Scientist: A glutamine on our target, a phage tail assembly protein from an unclassified Brevundimonas, sits between two helices of the starting minibinder.

The target sequence is: MTDKTPTAVAVASSNITVVKDSDGRELHIKKLNTLEGAKLTRACGDAASNQPYMIYATLAASVRQIDDTPMQFPKSVDQVESLIGRLDDAGMEAVARWAESLAPQNQDDVWSAAKN

The starting binder is: SSYEEFVQKERLQALENAIEIAKKNNVDPDIIEELEKIYNELKSGKISDEELREKADSLIKEVRKKMKKISPLALVFIVMLLERVANAYDSN

Here is the predicted structure of the unmutated complex.
Amino acid sequence: MTDKTPTAVAVASSNITVVKDSDGRELHIKKLNTLEGAKLTRACGDAASNQPYMIYATLAASVRQIDDTPMQFPKSVDQVESLIGRLDDAGMEAVARWAESLAPQNQDDVWSAAKN
Amino acid sequence: SSYEEFVQKERLQALENAIEIAKKNNVDPDIIEELEKIYNELKSGKISDEELREKADSLIKEVRKKMKKISPLALVFIVMLLERVANAYDSN
Repeated sequence: MTDKTPTAVAVASSNITVVKDSDGRELHIKKLNTLEGAKLTRACGDAASNQPYMIYATLAASVRQIDDTPMQFPKSVDQVESLIGRLDDAGMEAVARWAESLAPQNQDDVWSAAKN
Repeated sequence: SSYEEFVQKERLQALENAIEIAKKNNVDPDIIEELEKIYNELKSGKISDEELREKADSLIKEVRKKMKKISPLALVFIVMLLERVANAYDSN
């Protein structure tokens, strides 16, 4: 990772991964930062104590755009579940595959690289 | 301490969730057996934090290596739950 200070647009582009789901949709995925994780936890409310639910929510909230439609970051349980439903099996599987590309052998590189 | 009790509770819950997901997805019985062994060792206090981390990290590698036939979602769930077990993150 370089030490350059990219523009806001270039930073957003370099941090976004585009994948295709099995339905042929393009998912634009970006890892949650700490603030987004905190906001998501707040949005999930009482459900945040459910570990599998939080994993679903985190994967879904990482999807920032489907094809040409930008996704609003979820602010409530209803919005989290709406996003999960819109992704459906095909979308959730694709974002899960993206999350696996962050495998532990690359964890330090992927999670920490942007801070340089 | 209450922090240590919280971490213990979270680790046990993560293992329970991982076992449930593994069983529902017809995961290799050897992996389920190892998950259950780690759970029992942790519950009885018979495993150190370092040994727990080593076993969880090793099992993550086994899951990825042996379980290419399960869905990516199930695989991610099991891996992420085992990562919670392996690291209390920034233990002080």

How do they meet?

Colleague: That glutamine, target Q51, hydrogen bonds with binder helix 1. Binder helix 4 covers target P52, I55, Y56, L59 and A96, while R64 on binder helix 3 forms a salt bridge with target E100. All structures and binding changes here are computed, not measured. Each mutant is compared with the template, the best binder so far.

Scientist: Is L to Y at position 73 predicted to improve on the start?

Colleague: No, it is a large step backward. Binder L73, on helix 4, rests against target A96. The tyrosine mutant cannot be placed reliably on the target, so its contacts are unknown, though the ring may be too bulky here. Leucine stays.

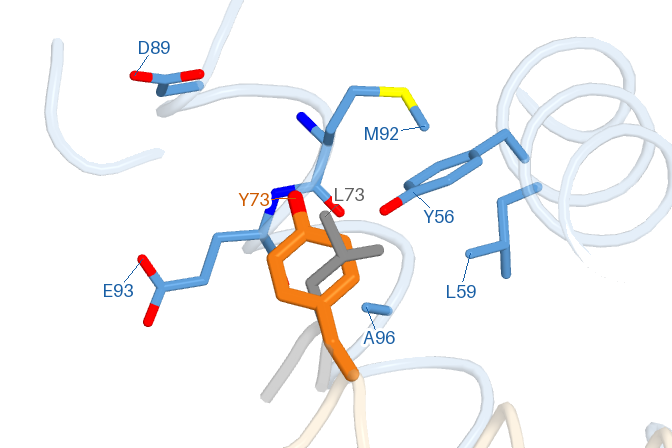
L to Y at position 73 near target Y56, E93 and A96, with the old side chain gray, the new one orange and target residues blue. The close-ups each come from a single predicted structure, whose polar contacts are dashed; some don't hold up in repeat predictions, and the text doesn't count them.

Scientist: Would swapping F to M at position 77 improve our hit?

Colleague: Yes, a large predicted improvement. Both side chains reach from helix 4 to target P52, I55 and Y56, and binder V76 loses its contact with target L59. Flexible methionine may fit the same patch better than a rigid ring. This mutant becomes the template.

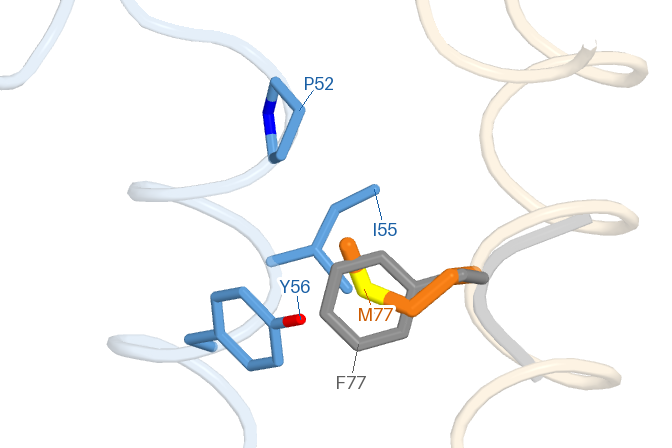
F to M at position 77, with target P52, I55 and Y56.

Scientist: Would D to L at position 57 be a step backward?

Colleague: No, a predicted step forward, and it is carried on. Neither residue at this helix 3 position holds a target contact, but binder V76 now meets target L59 and A99. The benefit may be indirect, perhaps because leucine favors a helix more than aspartate does.

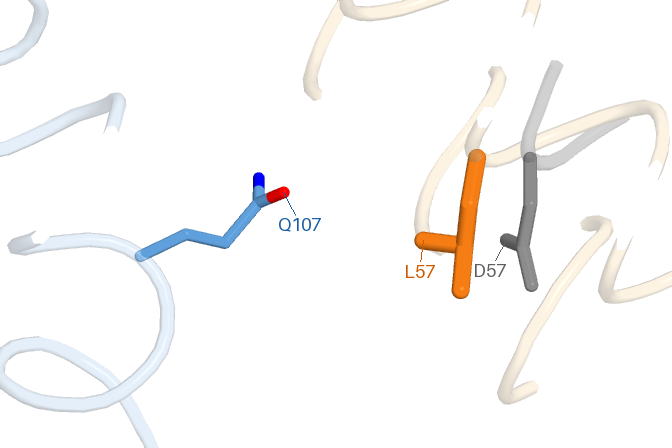
D to L at position 57, with target Q107.

Scientist: Your verdict on V to Y at position 76: tighter, looser or the same?

Colleague: Tighter, as modelled. From helix 4, valine touches target L59, A96, A99 and E100. Tyrosine trades A96 for I55 and keeps the rest, so its longer ring plausibly spans this largely nonpolar surface better. Y76 joins M77 and L57 in the template.

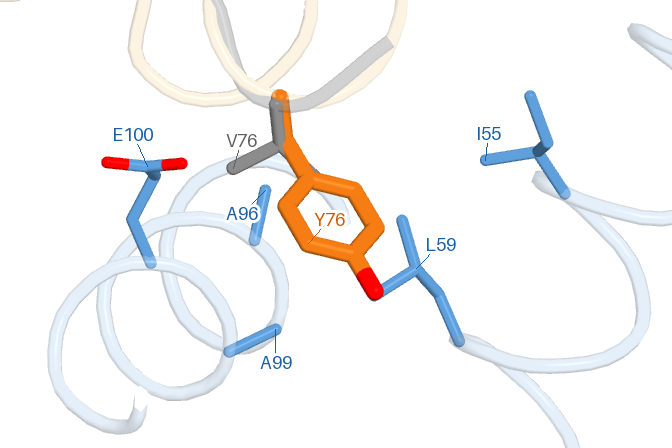
V to Y at position 76, with target I55, L59, A96, A99 and E100.

Scientist: Is P to A at position 72 expected to beat the template?

Colleague: No, they are roughly equal. Both residues, at the start of helix 4, lie against target A96 and R97. Alanine adds a backbone hydrogen bond to target E93 with no evident net benefit, so proline remains.

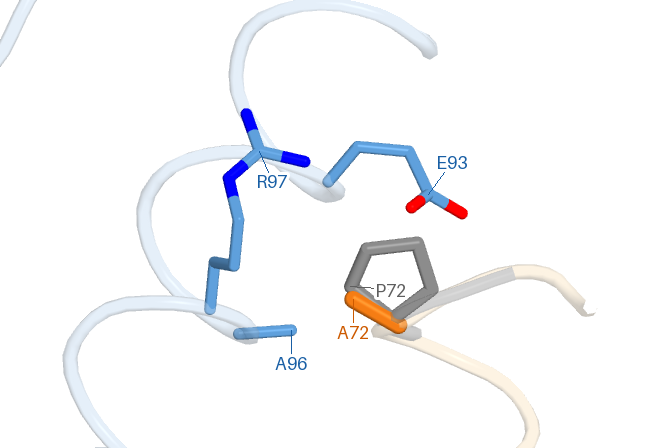
P to A at position 72, with target E93, A96 and R97.

Scientist: Would changing Y to Q at position 89 give us a better binder?

Colleague: No, the prediction is a lateral move. Neither side chain, far along helix 4, engages the target consistently, which may be why losing the ring matters little. The template is unchanged.

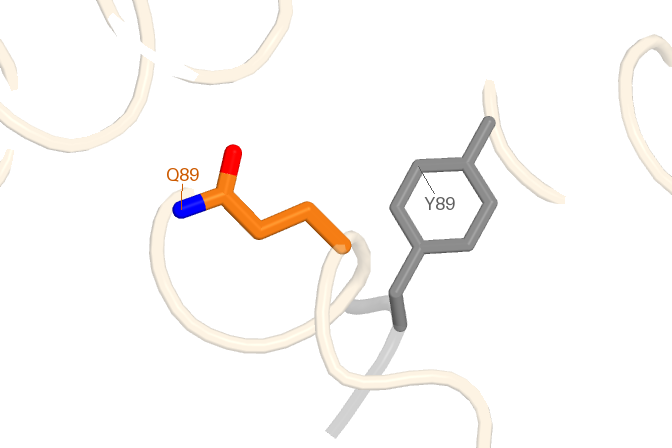
Y to Q at position 89, with the old binder overlaid on the new pose and no target residue close enough to draw.

Scientist: Would Y to K at position 76 set us back?

Colleague: Yes, predicted binding worsens sharply. Lysine keeps target A99 and E100, even forming a salt bridge with the latter, but loses I55 and L59. A charge pair apparently cannot replace the ring's nonpolar packing. Tyrosine stays.

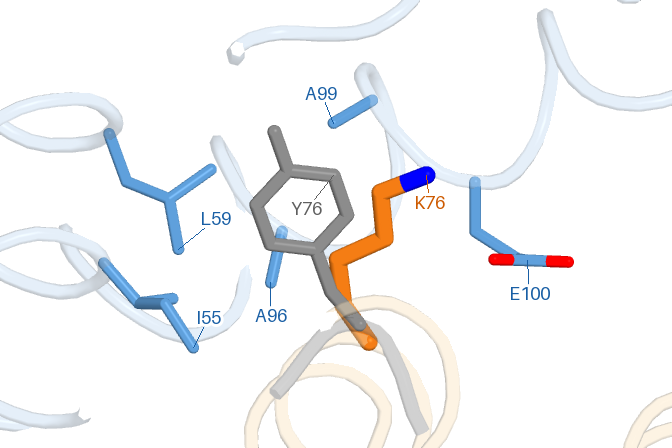
Y to K at position 76, with target I55, L59, A99 and E100.

Scientist: Tighter, looser or the same for K to P at position 61?

Colleague: The same, by prediction. Neither residue makes a lasting target contact from helix 3. Proline often disrupts helices, so this result is no assurance about folding, and the mutation is not kept.

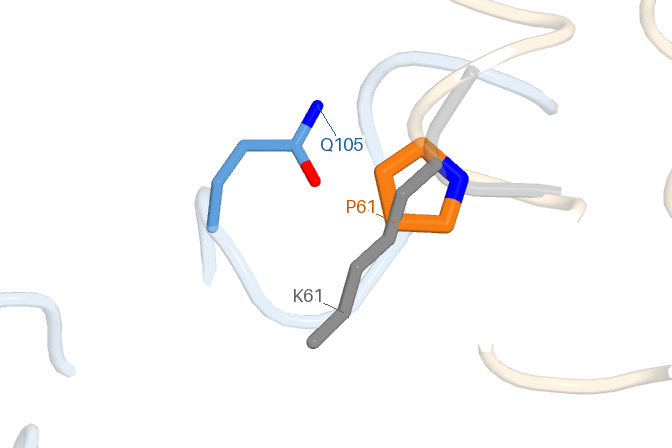
K to P at position 61, with target Q105.

Scientist: Is K to H at position 61 a predicted improvement?

Colleague: No, it comes out about level. Histidine just grazes target Q105, where lysine has no regular partner. Together with the proline result, that suggests this position contributes little to the interface. Lysine remains.

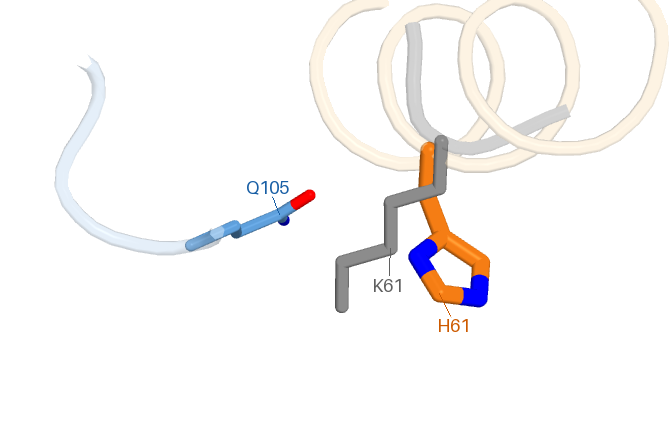
K to H at position 61, with target Q105.

Scientist: Would adopting L to F at position 81 improve our hit?

Colleague: No, it is a major predicted setback, so leucine stays. On helix 4, phenylalanine keeps leucine's contacts with target Q51 and I55 and adds P52, while binder R84 gains a hydrogen bond to Q51. However, binder E10 and A14 lose their backbone hydrogen bonds to that glutamine, and binder Q13 loses touch with it. The ring may crowd the arrangement around helix 1.

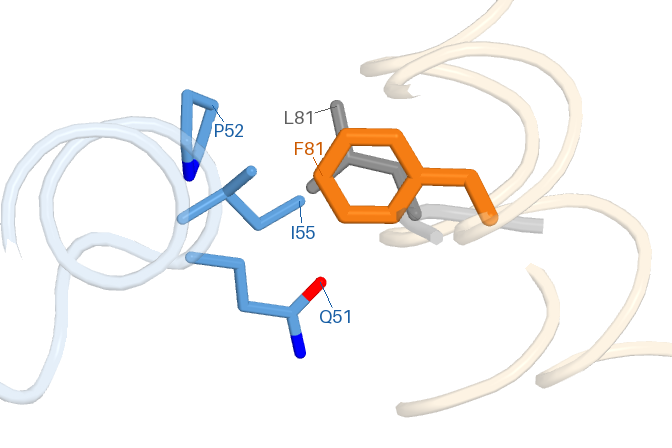
L to F at position 81, with target Q51, P52 and I55.

Scientist: Would V to A at position 79 be a step backward?

Colleague: No, the prediction is more like standing still. Either residue on helix 4 only brushes target E100, so trimming the side chain probably removes little useful packing. The template keeps valine.

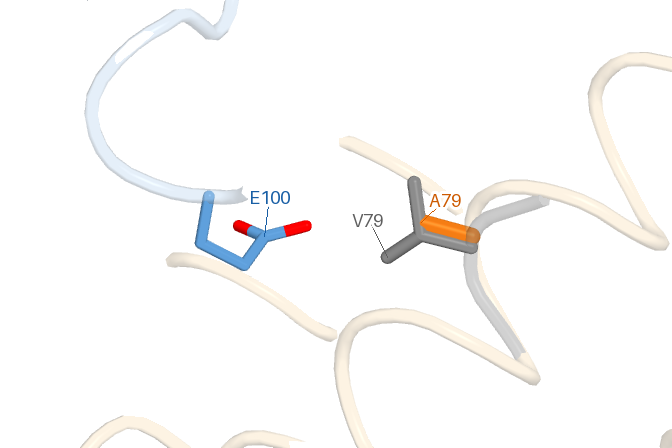
V to A at position 79, with target E100.

Scientist: What is the verdict on M to L at position 80?

Colleague: Looser, as computed. Both side chains sit against target I55 from helix 4, so the contacts alone do not explain it. Branched leucine may fit less comfortably than methionine, which is retained.

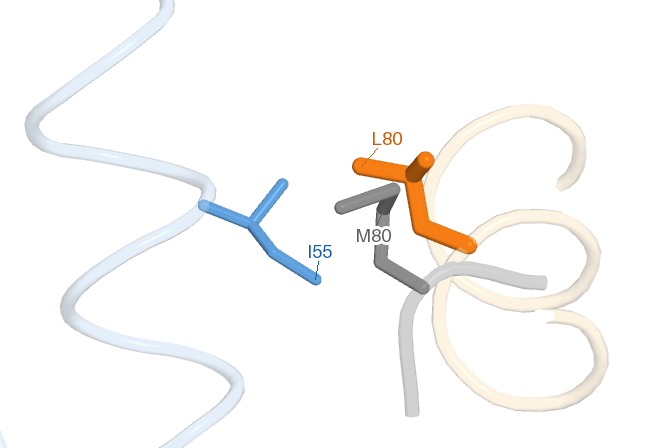
M to L at position 80, with target I55.

Scientist: Is N to L at position 17 predicted to improve on the template?

Colleague: No, it falls far behind. On helix 1, asparagine hydrogen bonds to target Q51 and touches P52; leucine keeps only P52. The backbone bonds from binder E10 and A14 to Q51 also vanish, along with binder Q13's contact. Asparagine seems to organize this network, and it stays.

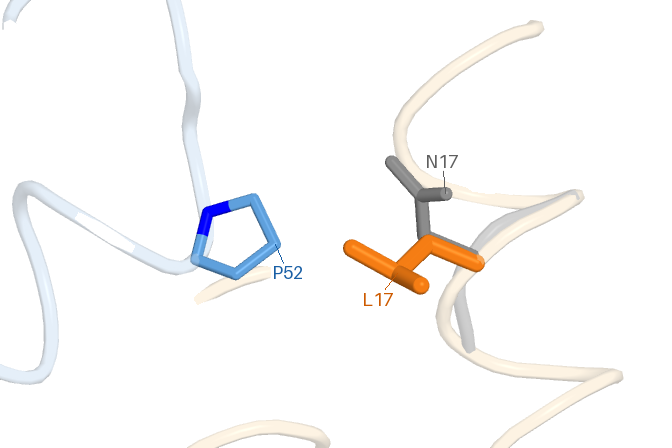
N to L at position 17, with target P52 and the old binder overlaid on the new pose.

Scientist: Would switching R to N at position 64 help?

Colleague: No, a setback is predicted. Arginine's salt bridge from helix 3 to target E100 gives way to a glancing contact, and binder Q13 no longer rests on target Q51. Short, neutral asparagine probably lacks the necessary reach and charge. Arginine is kept.

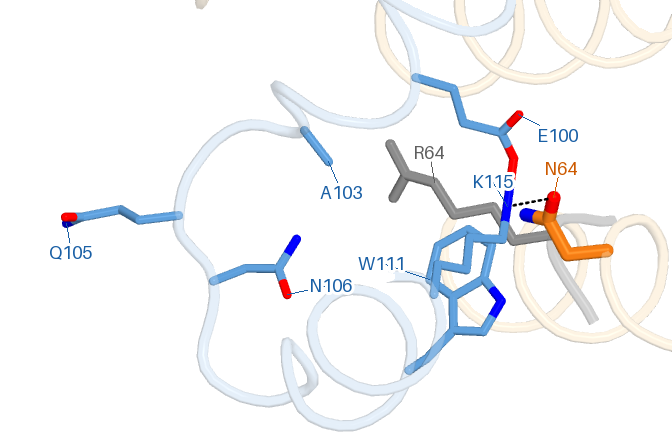
R to N at position 64, with target E100, A103 and Q105.

Scientist: Would K to H at position 68 cost us ground?

Colleague: No, modelled binding holds about steady. Neither residue on this part of helix 3 keeps hold of the target, so there seems little to lose. The template stands.

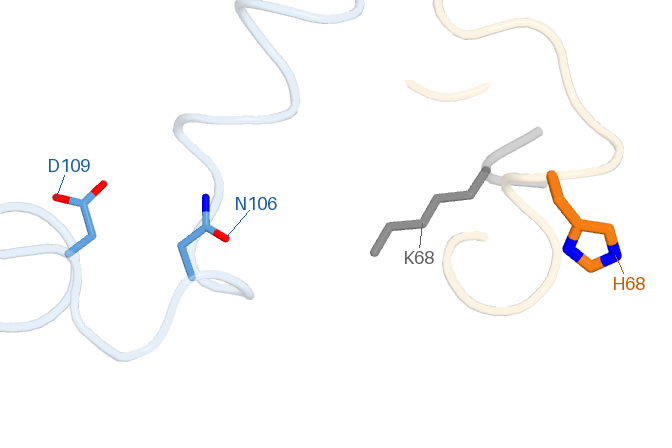
K to H at position 68, with target N106 and D109.

Scientist: And R to I at position 64: tighter, looser or the same?

Colleague: Looser, in the prediction. Isoleucine finds target W111 and A114 but gives up the salt bridge to E100. With both polar and nonpolar replacements faring worse, the charge pair looks valuable, and arginine remains.

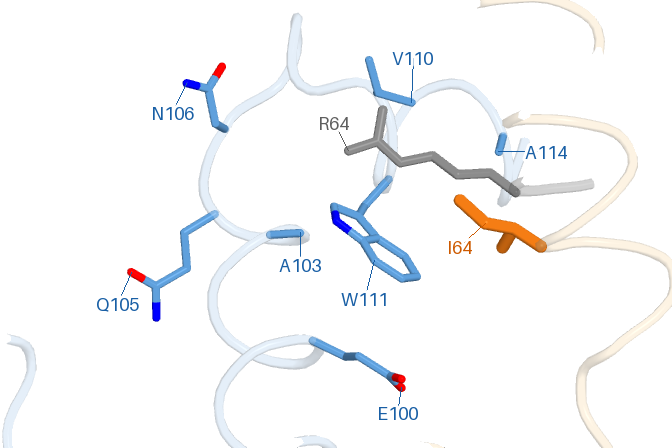
R to I at position 64, with target E100, W111 and A114.

Scientist: Is L to N at position 75 expected to be an improvement?

Colleague: No, roughly equal. On helix 4, leucine's packing against target E100 becomes a hydrogen bond. Binder R64 also gains packing with target E100, and binder L73 with target E93. The exchanges appear to balance, and the mutation is left out.

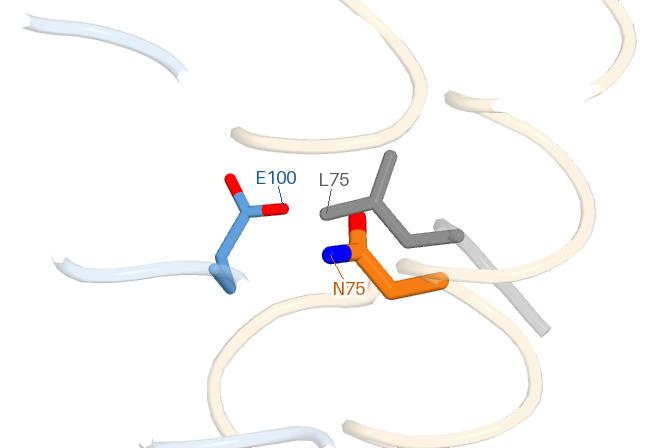
L to N at position 75, with target E100.

Scientist: Would taking L to K at position 73 improve our hit?

Colleague: No, it is a predicted setback. In this template, leucine touches target Y56 and A96 and makes a backbone hydrogen bond to E93. Lysine keeps Y56 and that bond, adding packing with target M92 and E93 and a salt bridge to D89, but loses A96. Given the tyrosine result too, a compact nonpolar side chain seems to suit this spot.

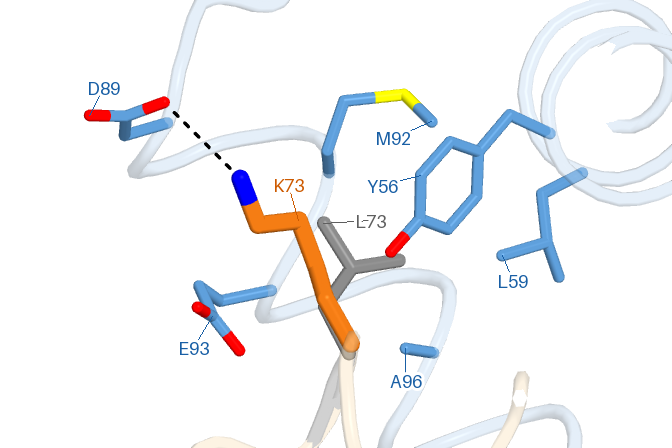
L to K at position 73, with target Y56, D89, M92, E93 and A96.

Scientist: Which design comes out best overall?

Colleague: The one combining F to M at position 77, D to L at position 57 and V to Y at position 76. It is predicted to bind far better than the start, with a confidently modelled interface.

Its sequence is: SSYEEFVQKERLQALENAIEIAKKNNVDPDIIEELEKIYNELKSGKISDEELREKALSLIKEVRKKMKKISPLALYMIVMLLERVANAYDSN

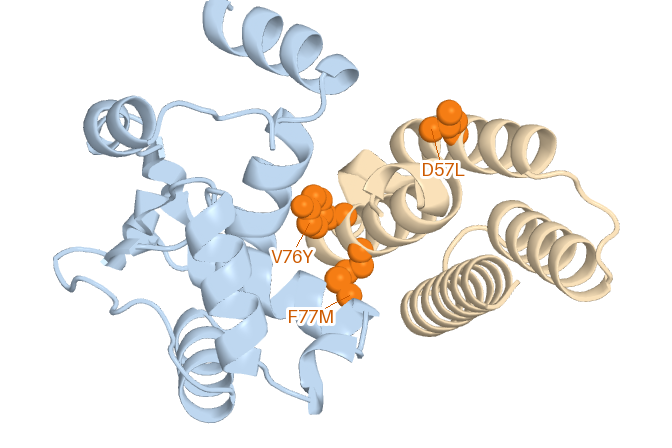
The final complex, with the target pale blue, the binder pale orange and side chains that differ from the start as orange spheres.

Scientist: So what does this target want from a binder?

Colleague: The predictions favor a polar grip on target Q51, through binder E10, A14 and N17, beside well-fitted nonpolar packing from helix 4. That means leucine at 73 and 81, methionine at 77 and 80, and tyrosine at 76 reaching target I55 and L59. They also favor arginine at 64, paired with target E100, and leucine at 57, probably acting indirectly.

Binder positions 61, 68, 72, 75, 79 and 89 tolerate the mutations tried without predicted gain. The predictions argue against aromatic rings at 73, 77 and 81, leucine at 17 or 80, removing the charge at 64, and trading nonpolar contacts at 73 or 76 for a salt bridge.